User: My target is a Nudix hydrolase domain-containing protein: MRWRTGRQKPTAGRRPRQAARTVVLSPEGEVFLFRSDNSEIGVHWSAPGGGLEPGESPIEGALRELHEETGWTDLRPGPLLCTWEHDFTWHGTPVRQHEHIFLTHGPRREPGDVAAVHRVDGILGWRWWTSAELAAPDVAPLWPPNLADLLAAVRAAAPDPIEPVQLGYVPNRAPSEGA
The starting binder is this nanobody: QVQLVESGGGLVQAGGSLRLSCAASYLPVLFSSPAWFRRAPGKEREFVAAITGFNGNTYYADSVKGRFTISRDHAKNTVSLQMNSLRPEDTAVYYCAANSHNNIEFPDDEDEYEFWGQGTRVTVSA

Backbone model:
């Protein structure tokens, strides 16, 4: 017998979109995330990042978005952590977004003077999350949904990077009762 | 630098049980596609079992269905193969295999797997 495993079928009407993000870990293992509210999937938390510009590589896009959305020009993306795909509506357009997520380390600090960028990008807030908060049963929706388990693997392998993982298509979580 | 290390092999009488374990380093098994293959003396390596995807979908060779169970433990980062109702024809070196893709197209094809352990020997006496 020959099995064919695979991702969920593509959703009709979804435009491909490429994006890149940088997970920033503090020396204590906290992660910096932004809160956004999407018309299709609701409130969610994601690392600094966004869509690639024409001609950008994933690491170039991750670098640009990191600097624009945090003001932390001393940081740059480190090794690739994972890739994943998911569906949502971006500015009225249903997209299937392919994300490259990079990892870096930096001090626990507040974003710089980036409020104007946050208003344009629809970023509603930010915070540093502990590993316990990310693993909580009632955690708000994360990008990717399995971020806590990914970061646990990073901690277990430290100081060496983990092998980058190709998550494939991962549906966005429905908001939990505690979100 | 990914390493897969099998353990739990040994000698067991027919009808007995044995549990193999595969410890993975630098590769999170929850987000990978791990599998077990085996090679009997004088034969080619053959598929035994695989577990893939977020849902943990499992696949088994017909010869082991109902007797063997593959599982993974994300806290310990291990893959296990519980082998029950063992037969002399289960005698083989068992290999842990994996790749960094959460989904693979053909779990029973050894060419789908990037990383391999050294193997652990299982001998089932009549």
């Amino acid at each position: 017998m020959r099995w064919r495993t695979g991702r969920q079928k593509p959703t009709a009407g979804r435009r491909p979109r490429q994006a890149a993000r940088t997970v920033v870990l503090s020396p204590e293992g906290e992660v910096f995330l932004f809160r956004s509210d999407n018309s299709e999937i609701g409130v969610h938390w994601s690392a600094p990042g966004g869509g690639l510009e024409p001609g950008e590589s994933p690491i170039e896009g991750a670098l640009r978005e990191l600097h624009e959305e945090t003001g932390w020009t001393d940081l740059r993306p480190g090794p690739l952590l994972c890739t994943w795909e998911h569906d949502f509506t971006w500015h009225g357009t249903p997209v299937r977004q392919h994300e490259h997520i990079f990892l870096t380390h930096g001090p626990r600090r507040e974003p710089g003077d980036v409020a104007a960028v946050h208003r344009v990008d629809g970023i509603l807030g930010w915070r540093w999350w502990t590993s316990a908060e990310l693993a909580a049963p009632d955690v708000a929706p994360l990008w990717p949904p399995n971020l806590a388990d990914l970061l646990a693997a990073v901690r277990a392998a430290a100081p060496d990077p983990i092998e980058p993982v190709q998550l494939g298509y991962v549906p966005n979580r429905a908001p939990s009762e505690g979100a | 630098q990914v390493q897969l290390v099998e353990s739990g092999g040994g000698l067991v009488q027919a009808g007995g049980s044995l549990r193999l374990s595969c410890a993975a380093s630098y590769l999170p098994v929850l987000f990978s596609s791990p599998a077990w293959f085996r090679r009997a003396p004088g034969k080619e390596r053959e598929f035994v079992a695989a577990i893939t995807g977020f849902n943990g979908n499992t696949y088994y060779a017909d010869s082991v269905k109902g007797r063997f169970t593959i599982s993974r433990d994300h806290a310990k980062n291990t893959v296990s193969l519980q082998m029950n109702s063992l037969r002399p024809e289960d005698t083989a070196v068992y290999y842990c295999a994996a790749n960094s893709h959460n989904n693979i197209e053909f779990p029973d094809d050894e060419d789908e797997y990037e990383f391999w352990g050294q193997g652990t020997r299982v001998t089932v006496s009549a």
Where do they meet?

Model: Binder CDR1 lies against target helix residues D149, L150, A153 and A157 and the following loop, D160 to V170. CDR2 and CDR3 reach both that loop and the target's N-terminus. Numbering is sequential along each chain, with no antibody scheme. All structures and outcomes here are computed, not measured.

User: Does N102->A with I104->L in the binder weaken or strengthen binding?

Model: It strengthens predicted binding, making this variant the running best. In CDR3, A102 keeps the backbone hydrogen bond with target Q166 and still rests against target L167, though a hydrogen bond to that residue goes. L104 loses a backbone bond to target T5, and packing on target W3 disappears elsewhere. Those N-terminal contacts may be dispensable, but neither substitution can be credited alone.

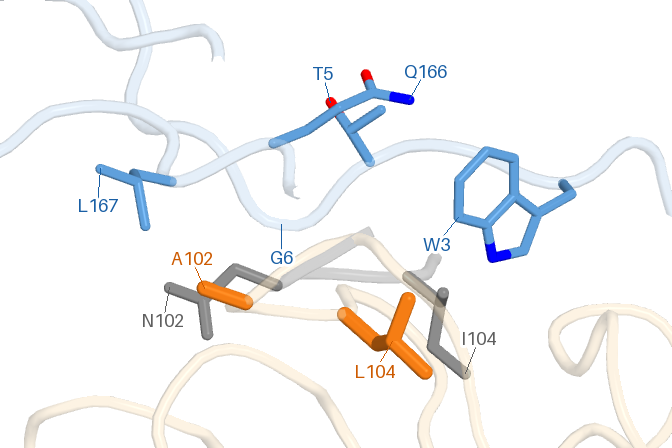
N102->A and I104->L, with old side chains gray, new ones orange, and target residues including T5, Q166 and L167 blue. Dashes in these pictures mark polar contacts in a single prediction; a bond that most other predictions lack is treated as absent in the text.

User: How's binding affected by F54->L with A102->Q?

Model: Very negatively, in the prediction. Previously, CDR2's F54 touched target L167 and V170, while binder A102 paired with target Q166. The variant cannot be placed reliably, so contacts don't reveal which substitution is responsible.

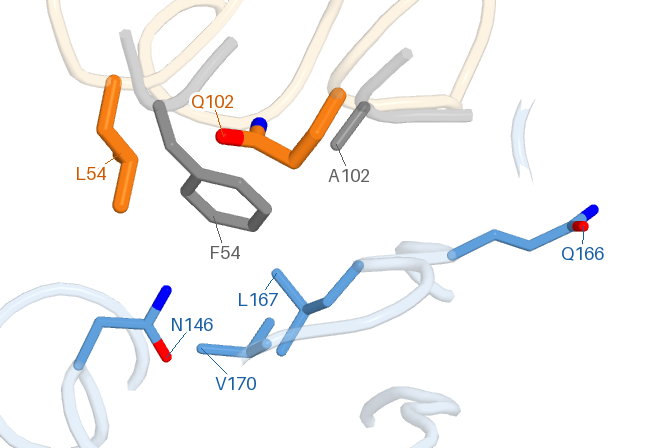
F54->L and A102->Q with target N146, Q166, L167 and V170.

User: Does H101->T cost us anything?

Model: Yes, much of the predicted binding. H101 in CDR3 lies against target Q166 and hydrogen-bonds to it. Short, branched threonine may lack the reach, though there is no dependable pose to confirm that.

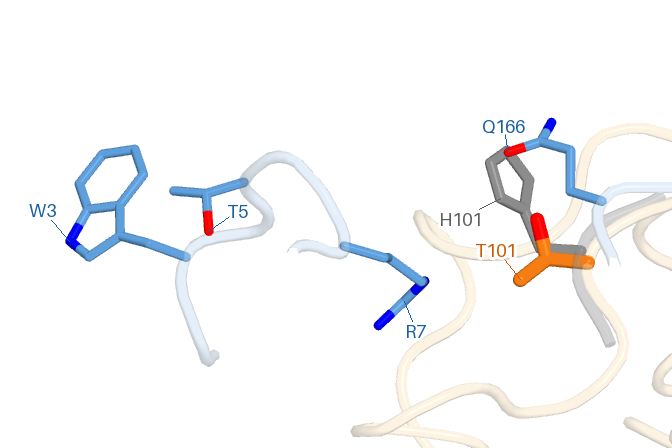
H101->T with target W3, T5, R7 and Q166.

User: Is binding weaker or stronger with H101->L and E112->S?

Model: Much weaker, as modelled, with no trustworthy placement. Leucine cannot reproduce histidine's polar interaction with target Q166. Binder E112 had no consistent target contact, which points toward position 101 without isolating it.

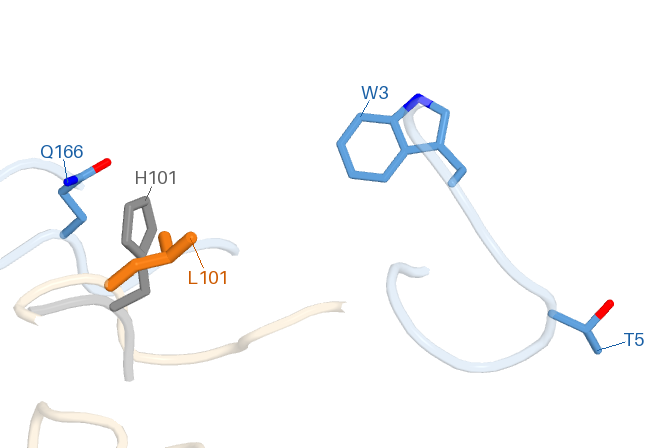
H101->L with target W3, T5 and Q166.

User: What does F54->L alone do to binding?

Model: It improves predicted binding and joins the running best. Leucine gives up target L167 but stays against target V170, so a smaller hydrophobic side chain seems to fit better. This casts suspicion on A102->Q in the earlier pair.

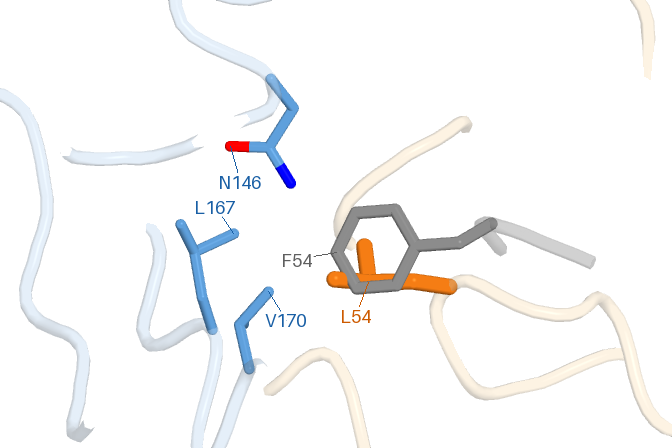
F54->L with target N146, L167 and V170.

User: Is there a cost to L54->D with Y59->F?

Model: Yes, a large predicted loss. D54 no longer holds target V170, plausibly because a charged group suits that nonpolar surface poorly. Also in CDR2, F59 reaches target W3, where tyrosine had no lasting contact, but its own effect is unresolved.

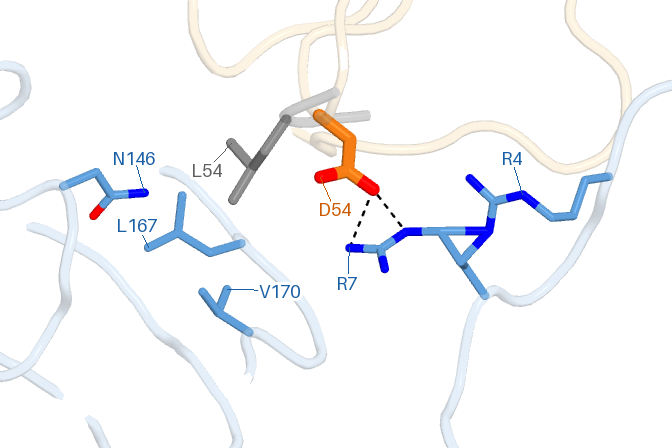
L54->D with target residues including N146, L167 and V170.

User: Does H101->N with L104->A weaken or strengthen binding?

Model: Neither; predicted binding is about level, and the running best stands. N101 stays against target Q166 without histidine's hydrogen bond, while A104 trades glancing contacts for a backbone bond to target T5. Asparagine may be an adequate polar replacement, or alanine may offset a loss.

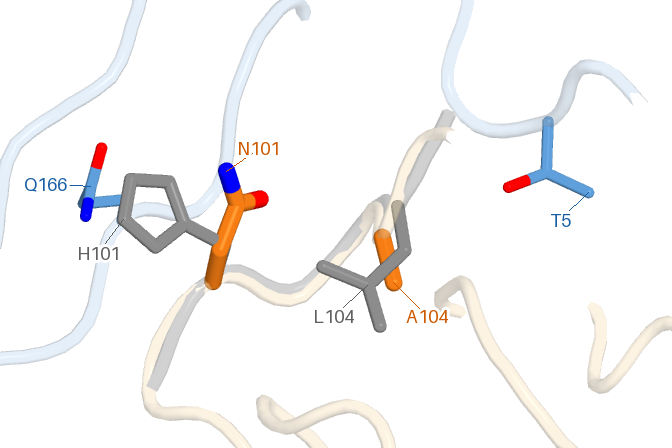
H101->N and L104->A with target T5 and Q166.

User: How does binding respond to H101->F?

Model: It is predicted to fall sharply. Phenylalanine touches target R4, T5 and G6 as well as Q166, but loses the hydrogen bond to Q166. Extra contact apparently cannot replace a well-fitting polar side chain.

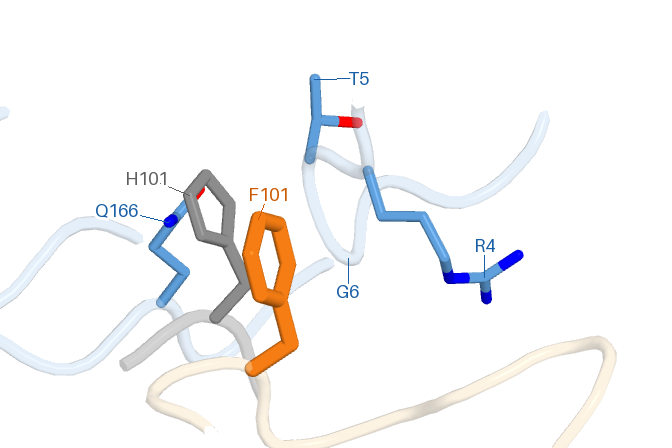
H101->F with target R4, T5, G6 and Q166.

User: Do we lose anything with F31->P and D109->N?

Model: Yes, a great deal of computed binding, and the pose becomes uncertain. CDR1's F31 covered target N146, D149, L150, V165 and L167, while CDR3's D109 formed a salt bridge with target R2. Proline removes the aromatic ring and constrains the backbone, and asparagine removes the charge. Either could contribute.

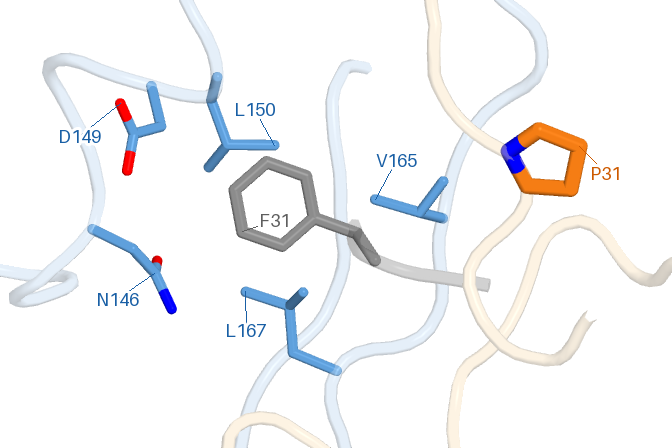
F31->P, with the variant laid onto the earlier design's pose, beside target N146, D149, L150, V165 and L167.

User: Do P107->A and D109->P weaken or strengthen binding?

Model: They greatly weaken it in the prediction. Position 107 has no stable target contact either way, while P109 only grazes target R2, losing the salt bridge. Binder P28, L54 and H74 also lose packing on target V165, V170 and D149, respectively. Moving a proline may reshape CDR3 and disturb the wider fit.

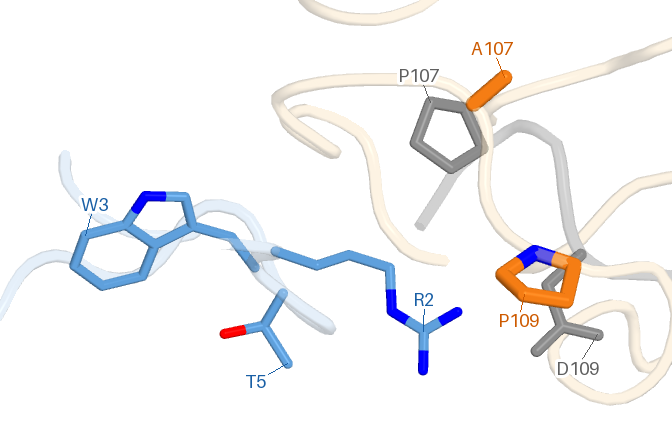
P107->A and D109->P with target R2, W3 and T5.

User: How's binding affected by Y26->G with N103->A?

Model: Modelled binding drops steeply, and no reliable pose emerges. CDR1's Y26 had hydrogen-bonded to target D160 and paired backbones with target E163, while CDR3's N103 touched target G6. Glycine removes the ring and may loosen CDR1, but the two effects cannot be separated.

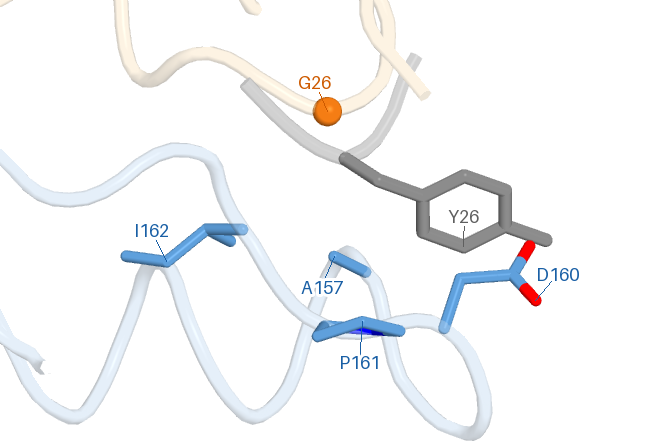
Y26->G with target A157, D160, P161 and I162.

User: Does Y59->I with E114->K cost us any binding?

Model: No, it gains predicted binding, and both enter the running best. Position 59 has no persistent target contact before or after. In CDR3, K114 forms a salt bridge with target E163, which glutamate would tend to repel. That plausibly explains the gain, though it isn't isolated. Meanwhile, binder D109 loses its bridge to target R2.

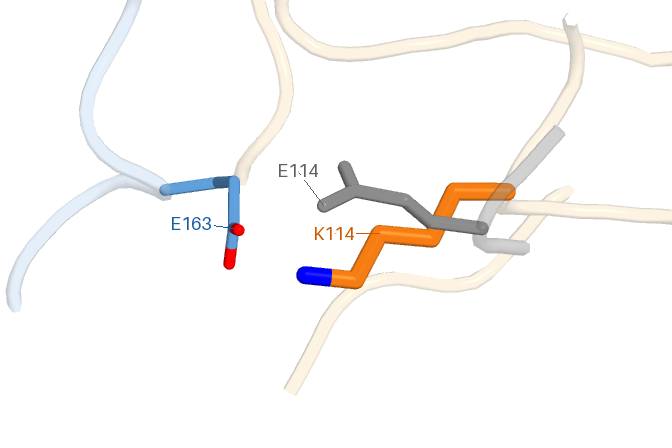
E114->K with target E163.

User: Is binding weaker or stronger with A102->Q alone?

Model: Far weaker, by prediction. Q102 retains alanine's contacts with target Q166 and L167, but neighbouring binder N103 loses its hydrogen bond to the target L167 backbone. The longer side chain may crowd this closely paired stretch.

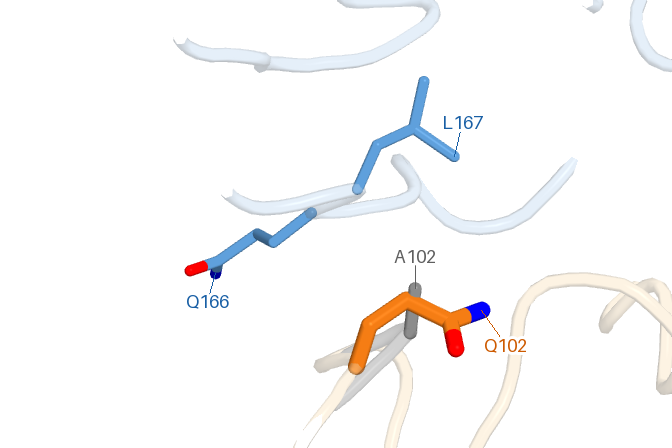
A102->Q with target Q166 and L167.

User: What happens to binding with N103->G and D109->W?

Model: It suffers heavily in the model. G103 loses the bond to target L167, W109 settles against target R2 where aspartate was no longer engaged, and the binder shifts. Added flexibility or added bulk could be responsible.

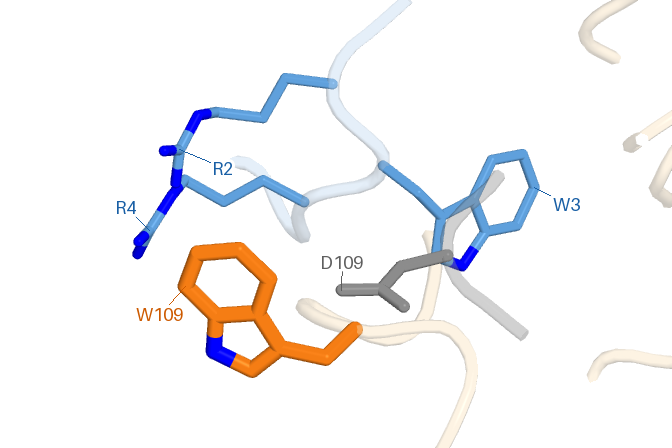
D109->W with target R2, W3 and R4, the old binder laid onto the new pose.

User: Is there any cost to Y26->A with D109->Y?

Model: Yes, expected binding declines. A26 keeps the backbone bond with target E163 but loses tyrosine's packing on target A157 and D160 and its hydrogen bond to D160. Y109 merely brushes target R2. The missing ring at 26 is the likelier cause.

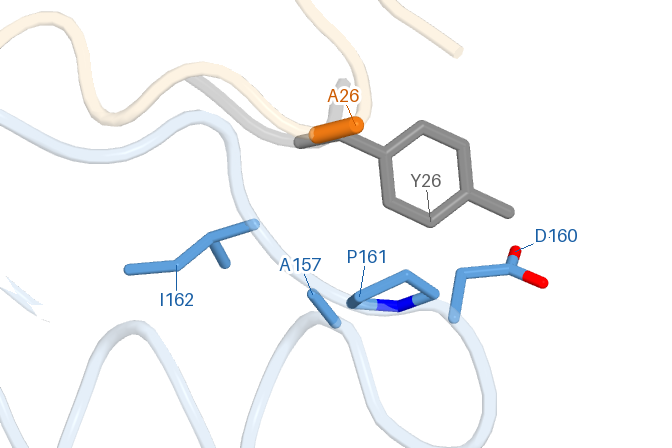
Y26->A with target A157, D160, P161 and I162.

User: Do L27->K and E105->N weaken or strengthen binding?

Model: They weaken predicted binding severely. In CDR1, K27 loses leucine's contact with target E163. Binder position 105, previously unengaged, now hydrogen-bonds to target H118, I123 and L124. These bonds belong to a different pose, so they aren't simply additions to the earlier interface.

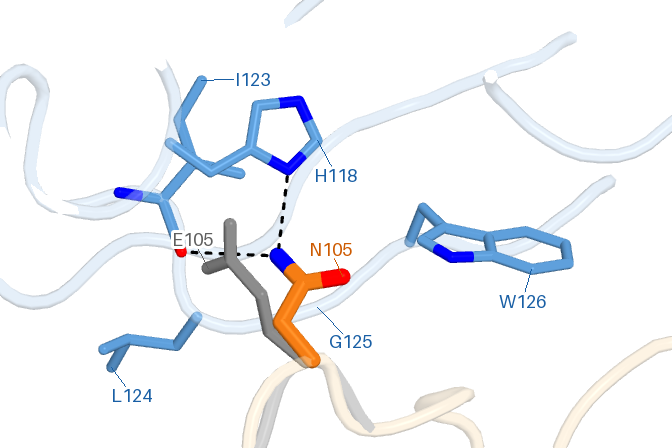
E105->N with target H118, I123 and L124, the old binder laid onto the new pose.

User: Which variant ranks best overall, and what does this target want?

Model: The one carrying F54->L, Y59->I, N102->A, I104->L and E114->K, predicted to bind far better than the start, with a confidently modelled interface: QVQLVESGGGLVQAGGSLRLSCAASYLPVLFSSPAWFRRAPGKEREFVAAITGLNGNTIYADSVKGRFTISRDHAKNTVSLQMNSLRPEDTAVYYCAANSHANLEFPDDEDEYKFWGQGTRVTVSA

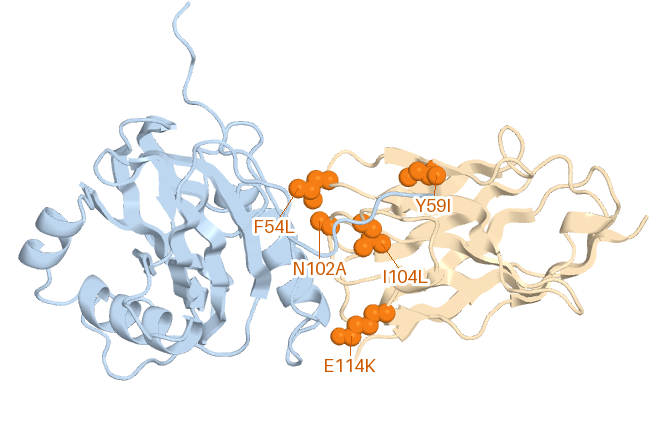
The final complex, with the target pale blue, the binder pale orange and side chains differing from the start as orange spheres.

The predictions favor a binder centred on the target's helix and following loop, with no need for steady N-terminal contact. In CDR1, they favor keeping aromatic Y26 against target A157 and D160, and F31 against target L150, V165 and L167, with nonpolar L27 and P28 between, although none was changed alone. Binder position 54 appears to suit a modest hydrophobic side chain beside target V170.

In CDR3, they favor hydrogen bonds from residues 100 to 103 along the backbone of target P164, Q166 and L167, with histidine or possibly asparagine at 101 and small alanine at 102. A positive charge at 114, facing target E163, probably helps.

They disfavor threonine or large nonpolar residues at binder 101 and glutamine at 102. On the less certain evidence of paired substitutions, they also disfavor charge at 27 or 54, and new glycines or prolines in the binding loops.